The target is the calponin-homology (CH) domain of nuclear anchorage protein 1 from Caenorhabditis elegans.

Target sequence: QSVEQVFLRWINAEIGDLVGGRRVENMDKQWRDGILFCALVSRWRPDVISMREVTNANPRDNLELAFNLAHQHLGVRRLLAVEDMMIEKPDKRSVITYVSQFVRMFG

Starting minibinder sequence: SNLEGLTPAERAALIRALKELISIIEDAYEAVKNSPGANSPLGREFKQELRDLRAYFKEVLSRAQ

Backbone model:
């Protein structure tokens, strides 16, 4: 069982309900629109990001919001830039490293 | 928690995943260390965070073994 599969199990357990039962199946392409990063912040700070207001219309805005608010309110370092995610297939090892900060804090 | 209630098979899978994660973090650390901005404020912050992540997951690995 790969590190990706272990992370996906944790992620689906923690945020599956926040993303409408959308199954998270990878640590790369599904993260491009920023919604999953917003869901991670919202899971422990729903007062900071309300998933009701997050849509797939503005991927860049979602990424900026999630990374900035995760840093400001949860102390999650900006180990990913928006530009790292605005490509066809983001680097999954970079996404795993970024998300591992949440696992350290809340797992 | 990460460790409670695991079957032997789940524990083995977790140990393998932790070793892979630690390797990923170490590679990220080396990439920052070897970059032109390694000693900038941002580069130093990235290196420190990666060191903290590595230390944390090594501790988790130690407990799983």
């Amino acid at each position: 069982q790969s590190v990706e599969q272990v992370f996906l199990r944790w992620i689906n357990a923690e945020i599956g309900d926040l993303v409408g039962g959308r199954r998270v199946e990878n640590m790369d392409k599904q993260w491009r629109d920023g919604i999953l990063f917003c869901a991670l912040v919202s899971r422990w700070r729903p007062d900071v990001i309300s998933m009701r207001e997050v849509t797939n219309a503005n991927p860049r805005d979602n990424l900026e919001l999630a990374f900035n608010l995760a840093h400001q309110h949860l102390g999650v370092r900006r180990l990913l830039a928006v530009e790292d995610m605005m490509i066809e297939k983001p680097d999954k090892r970079s996404v795993i490293t970024y998300v591992s900060q949440f696992v350290r804090m809340f797992g | 928690s990460n460790l409670e209630g695991l079957t032997p098979a789940e524990r083995a899978a977790l140990i393998r995943a932790l070793k892979e994660l630690i390797s990923i973090i170490e590679d990220a650390y080396e990439a920052v260390k070897n970059s032109p901005g390694a000693n900038s404020p941002l580069g130093r912050e990235f290196k420190q965070e990666l060191r903290d992540l590595r230390a944390y997951f090594k501790e988790v690995l130690s407990r799983a073994q």

Every structure and binding effect described here is computed, and none has been measured.

Problem: The binder's Ser1 sits in a loop and has no steady contact with the target. Is predicted binding enhanced by S1I?

Solution: No, it is diminished, and the start remains the working design. Ile1 rests against the target's Val103, but the binder's Leu21 loses contact with the target's Val3, a trade that may be unfavorable.

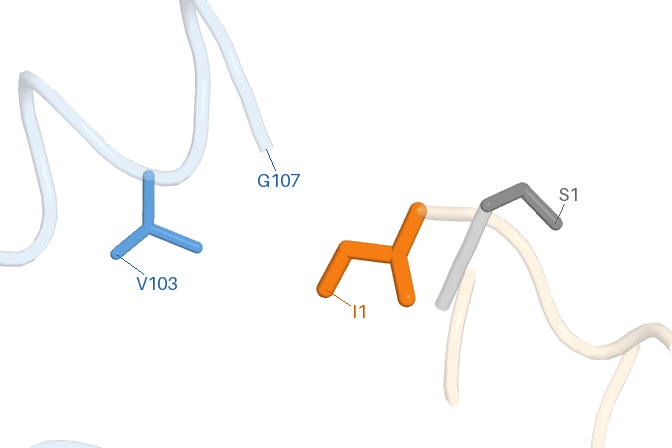
S1I near the target's Val103 and Gly107, with the old binder overlaid on the new pose (old side chain gray, new one orange, target residues blue). Each close-up shows one of several predicted models, with close polar atoms joined by dashes; the text goes by what most predictions agree on, which may be fewer bonds.

Problem: In the binder's helix 2, Glu45 forms a salt bridge with the target's Arg77, while Leu53 and Phe57 together cover the target's Ser100, Gln101, Val103 and Arg104. The binder's loop residue Asn2 has no steady partner. Is N2Y+E45F+L53T+F57T predicted to bind better or worse than the working design?

Solution: Far worse, with no reliable placement on the target. Removing a charge and shrinking two hydrophobic side chains probably strips away too much interface, though no single change can be blamed.

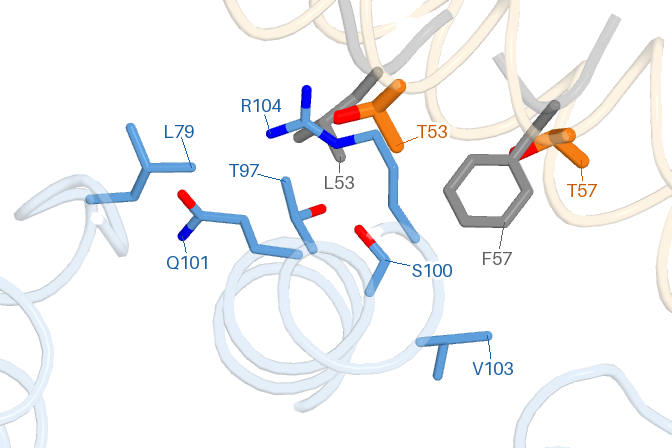
L53T and F57T, with target residues including Ser100, Gln101, Val103 and Arg104.

Problem: The binder's Leu14, in helix 1, grazes the target's Val6. In helix 2, Phe46 lies against the target's Arg78 and Leu79, Tyr56 against its Arg104, and Phe57 against its Ser100 and Val103. Would L14V+F46R+Y56F+F57E be expected to bind less well?

Solution: Yes, much less well, and the bound arrangement is uncertain. Replacing two packed aromatic rings with charged groups is a plausible cause.

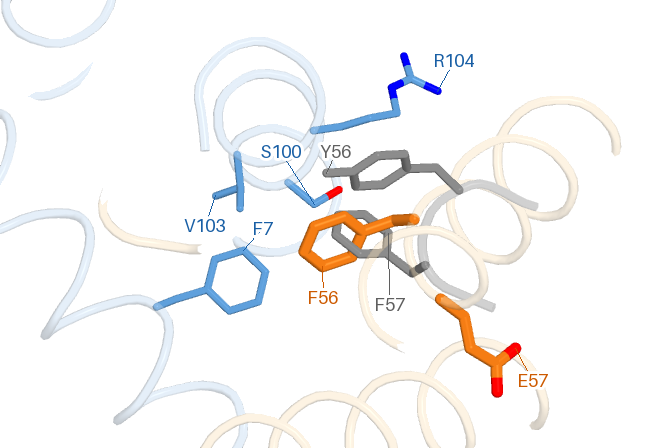
Y56F and F57E, with the target's Phe7, Ser100, Val103 and Arg104.

Problem: Ala28, in the binder's helix 1, makes no lasting target contact. Does A28Q strengthen the binder's modelled hold?

Solution: Yes, it does, and A28Q joins the working design. Gln28 hydrogen-bonds to the target's Ser94 and Thr97 and packs against the latter. Elsewhere, the binder's Glu49 picks up the target's Leu79, while Leu21 lets go of the target's Val3. The gain likely comes from an amide reaching hydroxyl-bearing residues that alanine's short, nonpolar side chain cannot engage.

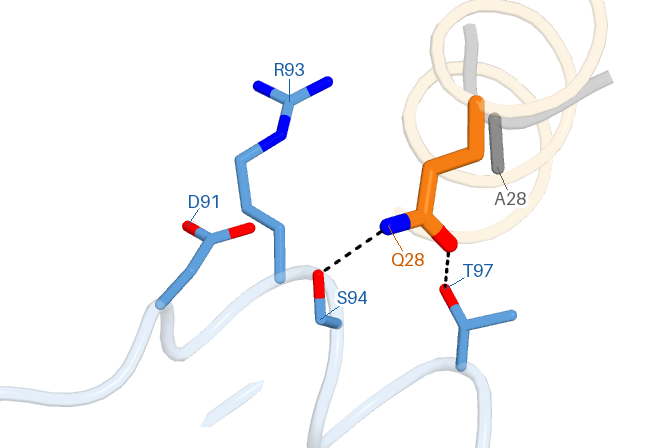
A28Q beside the target's Asp91, Arg93, Ser94 and Thr97.

Problem: One turn back along binder helix 1, Ile24 leans on the target's Arg93. Does I24W enhance predicted binding?

Solution: No, it is greatly diminished. Trp24 touches the target's Val3, Arg93 and Ile96, but its neighbors pay for this. The binder's Ala17 loses the target's Val6, Glu20 its hydrogen bond to the target's Val3 backbone, and Asp27 its salt bridge to the target's Arg93. The bulky ring seems to keep the helix from seating closely.

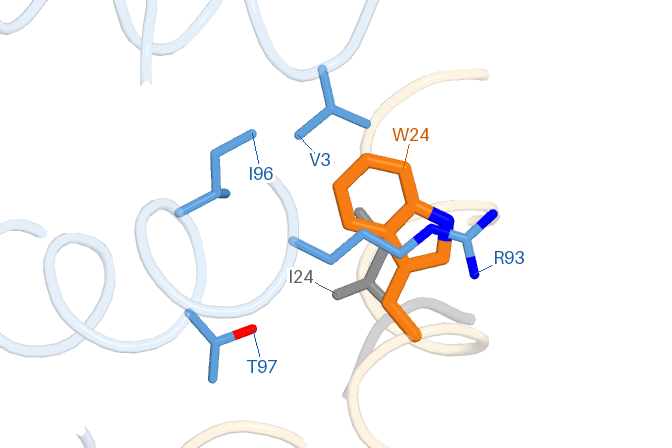
I24W among the target's Val3, Arg93, Ile96 and Thr97.

Problem: The working design still has Ile24 against the target's Arg93. Would I24M, with its flexible side chain, bind better or worse in the model?

Solution: Worse. Met24 contacts the target's Arg93 and Ile96, but the binder's Gln28 loses its hydrogen bond to the target's Ser94. Both longer replacements add packing at the expense of polar contacts, suggesting that compact isoleucine suits this space.

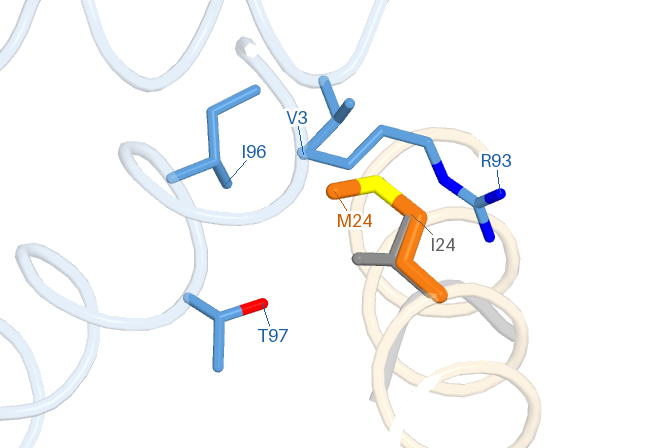
I24M among the target's Val3, Arg93, Ile96 and Thr97.

Problem: Phe57, in binder helix 2, now lies across the target's Ser100, Val103 and Arg104. Is F57D predicted to bind less well?

Solution: Yes, far less well. Asp57 keeps no steady target contact, despite the nearby arginine. This patch apparently rewards a broad ring, for which a short, charged side chain is a poor substitute.

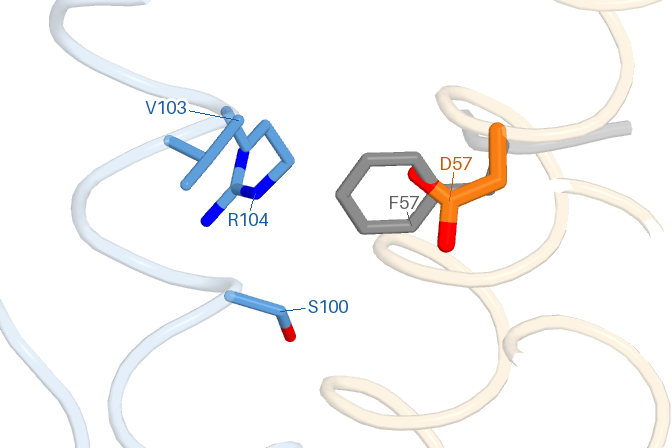
F57D opposite the target's Ser100, Val103 and Arg104.

Problem: Ala17, in binder helix 1, nestles against the target's Val3 and Val6. Does A17I strengthen the computed grip on the target?

Solution: No, it gets much weaker. Ile17 keeps both valines and adds the target's Ser2, but the binder's Glu20 loses its hydrogen bond to the Val3 backbone. On helix 2, Glu49 gives up the target's Leu79 and switches its salt bridge from the target's Arg104 to Arg77, while the binder's Leu50 meets Leu79. Extra bulk at a close approach probably shifts the whole binder.

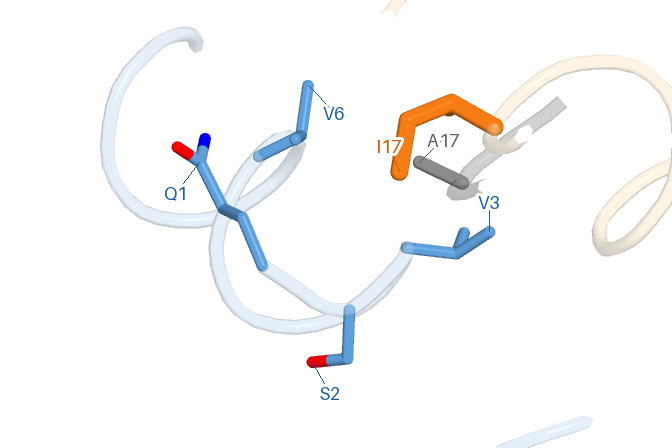
A17I beside the target's Gln1, Ser2, Val3 and Val6.

Problem: Tyr56, in binder helix 2, rests on the target's Arg104. Is predicted binding enhanced by Y56L?

Solution: No, it falls sharply. Leu56 only brushes Arg104, the binder's Leu53 loses that arginine too, and Gln28 no longer hydrogen-bonds to the target's Ser94. A flat aromatic face makes a good partner for arginine, and leucine presumably cannot replace it through hydrophobicity alone.

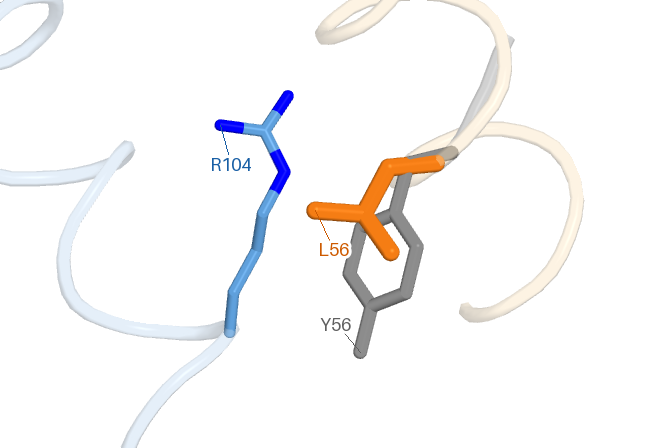
Y56L next to the target's Arg104.

Problem: The binder's Ser1 now skims the target's Val103 and Gly107, and Ser23, in helix 1, skims the target's Arg93. Glu45 pairs with the target's Arg77, and Phe57 covers its Ser100, Val103 and Arg104. Should we expect S1N+S23D+E45D+F57S to bind better or worse than the working design?

Solution: Far worse. Asn1 and Asp23 stay marginal, Asp45 touches Arg77 without a salt bridge, and Ser57 has no steady contact. The binder's Glu49 and Leu53 gain the target's Gln101 and Ser100, respectively, to little avail. Given F57D, the missing ring is a likely contributor, although this step does not isolate it.

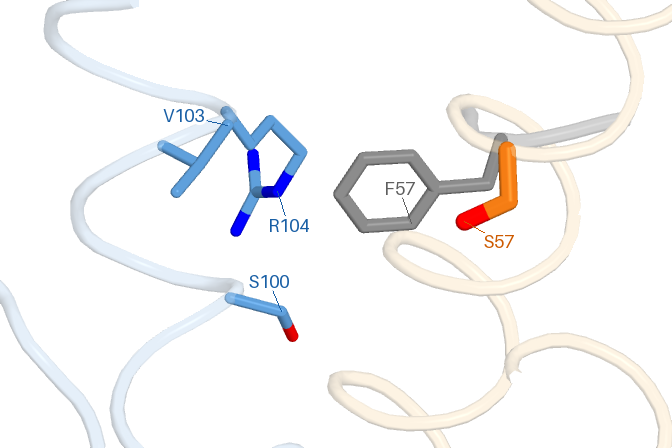
F57S opposite the target's Ser100, Val103 and Arg104.

Problem: In binder helix 1, Ala17 meets the target's Val3 and Val6, while Ile24 packs against the target's Arg93 and Asp27 forms a salt bridge with it. Asp52, in helix 2, just reaches the target's Arg104. Would A17L+I24M+D27Y+D52R bind less well in the model?

Solution: Yes, by a wide margin, and no dependable complex emerges. I24M is already unfavorable alone, and crowding at position 17, the removal of Asp27's charge and a new positive charge near Arg104 could all add to the cost.

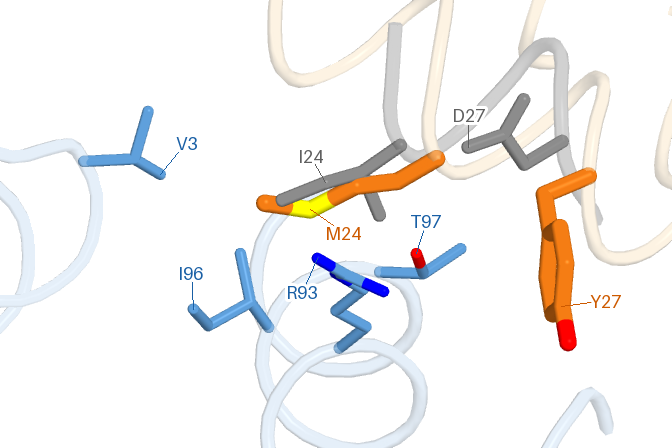
I24M and D27Y, with the target's Val3, Arg93, Ile96 and Thr97.

Problem: The binder's Glu20 hydrogen-bonds to the target's Val3 backbone, and Gln28 to the target's Ser94 and Thr97. In helix 2, Leu50 lightly touches the target's Leu79 and Thr97, and Leu53 sits against its Gln101 and Arg104. Does E20P+Q28M+L50K+L53K strengthen predicted binding?

Solution: No, it gets far weaker, and the binder's position is unresolved. Proline may disrupt helix 1, methionine lacks glutamine's hydrogen-bonding amide, and the lysines bring positive charge toward an arginine-rich surface. Any of these could contribute.

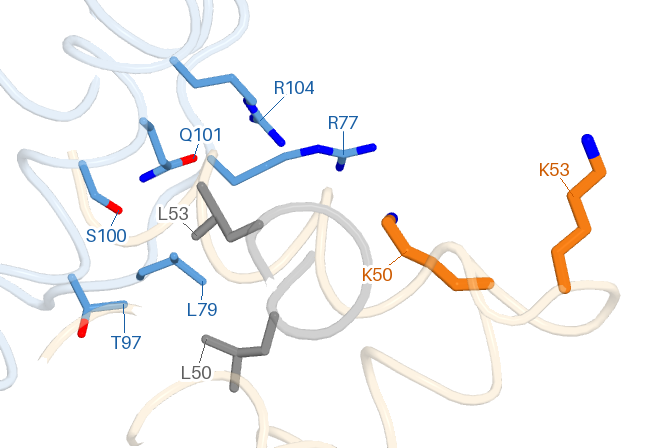
L53K and L50K overlaid on the earlier pose, near target residues including Arg77, Leu79, Gln101 and Arg104.

Problem: The binder's Ser23 sits on helix 1 at the fringe of the target's Arg93. Is computed binding enhanced by S23D alone?

Solution: No, it is essentially unaltered, and the working design keeps serine. Asp23 makes the same glancing contact with no salt bridge, so its charge is probably too distant to matter.

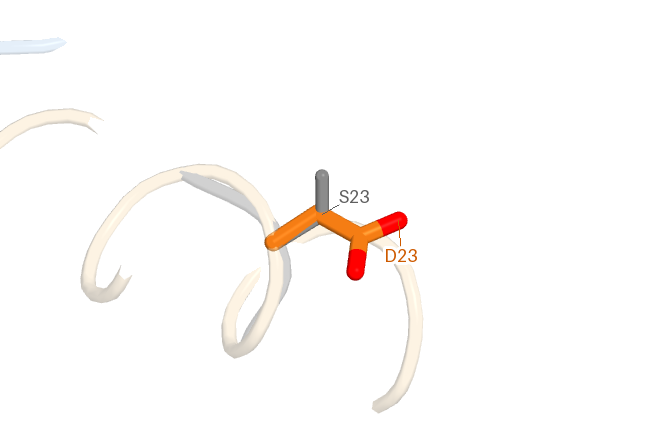
S23D, with no target residue close enough to be drawn.

Problem: In the working design, which carries A28Q, loop residue Ser1 lightly brushes the target's Val103 and Gly107. Is S1I predicted to bind better or worse on this background?

Solution: Better, and the change is kept. Ile1 settles against Val103, a natural hydrophobic pairing, and this time no contact is lost elsewhere. That may explain the contrast with the first step, though the contacts do not fully account for the reversal.

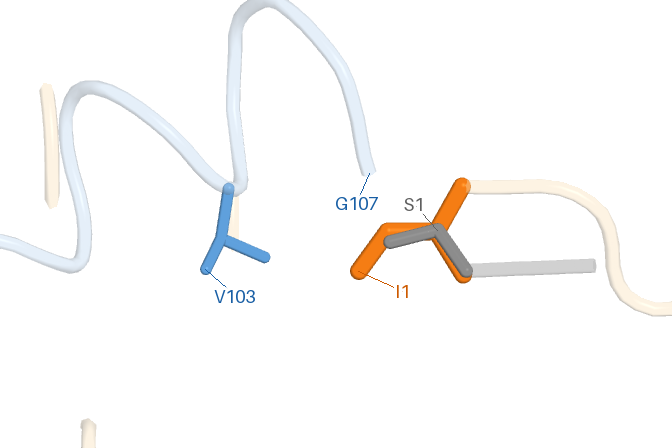
S1I near the target's Val103 and Gly107.

Problem: The binder's Ile1 contacts the target's Val103, and Leu21, in helix 1, the target's Phe7 and Ser100. In helix 2, Glu49 lies along the target's Arg77 and Leu79, and Phe57 along its Ser100 and Val103. Would I1T+L21S+E49K+F57Y be expected to bind less well?

Solution: Yes, less well, and the binder docks differently. Thr1 disengages, and Ser21 merely grazes the target's Leu79 and Thr97. Lys49 moves to the target's Ser2, Val3 and Val6 and hydrogen-bonds to its Gln1 backbone, while Tyr57 hydrogen-bonds to the target's Thr97 and Arg93 backbone. Losing a hydrophobic anchor and reversing a charge may undermine the earlier pose, but the effects cannot be separated.

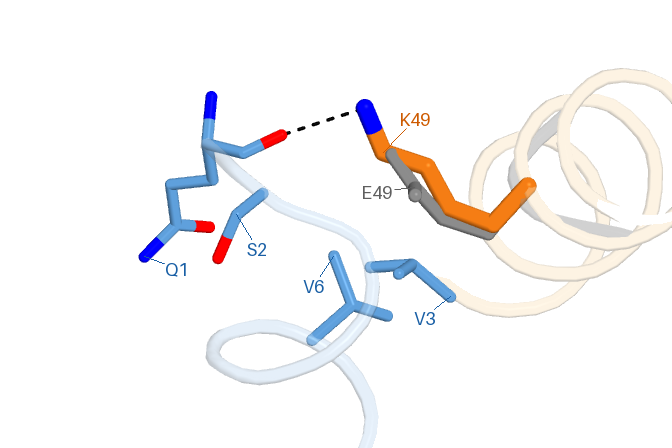
E49K by the target's Gln1, Ser2, Val3 and Val6, with the old binder overlaid on the new pose.

Problem: In binder helix 1, Ala13 hardly reaches the target's Gln1, and Gln28 hydrogen-bonds to the target's Ser94, Thr97 and Arg93 backbone. In helix 2, Phe46 rests on the target's Leu79, and Phe57 on its Ser100 and Val103. Does A13E+Q28H+F46Q+F57Y strengthen the modelled hold?

Solution: Yes, it does, and all four changes are kept. Glu13 packs against the target's Val6 and forms a salt bridge with its Arg9. His28 gives up the glutamine's hydrogen bonds and lies against the target's Leu79 and Thr97. Gln46 and Tyr57 preserve the old packing while adding hydrogen bonds to the target's backbone, the former at Arg78 and the latter at Ser100 and Arg104. The binder's Arg16, Ala17 and Glu20 also engage the target's Ser2. Adding polar links without sacrificing packing likely explains the gain, which belongs to the group as a whole.

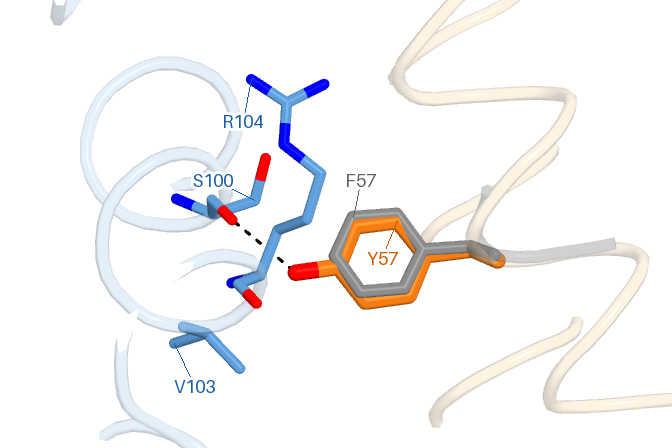
F57Y against the target's Ser100, Val103 and Arg104.

The best design in the series is S1I+A13E+A28H+F46Q+F57Y relative to the start. It is predicted to bind far better than the starting design, with a confidently modelled interface.

Final sequence: INLEGLTPAERAELIRALKELISIIEDHYEAVKNSPGANSPLGREQKQELRDLRAYYKEVLSRAQ

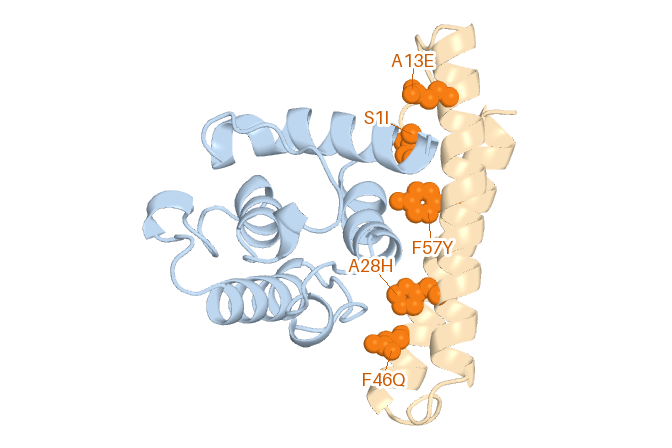
The final complex, with the target pale blue, the binder pale orange and side chains that differ from the start as orange spheres.

On binder helix 1, the predictions favor a small Ala17 against the target's Val3 and Val6, a hydrophobic Leu21 by the target's Phe7, and a compact Ile24 beside the target's Arg93 and Ile96. Acidic side chains line this strip: Glu13 and Asp27 pair with the target's Arg9 and Arg93, and Glu20 holds the backbone of the target's first residues. Position 28 does well with glutamine or histidine reaching the target's Thr97.

On helix 2, they favor aromatic rings at 56 and 57, which join Leu53 in covering the target from Ser100 to Arg104. The binder's Glu45 and Glu49 complement the target's Arg77 and Arg104, while phenylalanine or glutamine at 46 covers the target's Leu79. Isoleucine at binder position 1 helps only in some contexts.

The predictions argue most clearly against extra bulk at 17 or 24 and against losing either ring at 56 or 57. Less directly, the combined changes warn against proline within helix 1 and positive charges facing the target's arginines.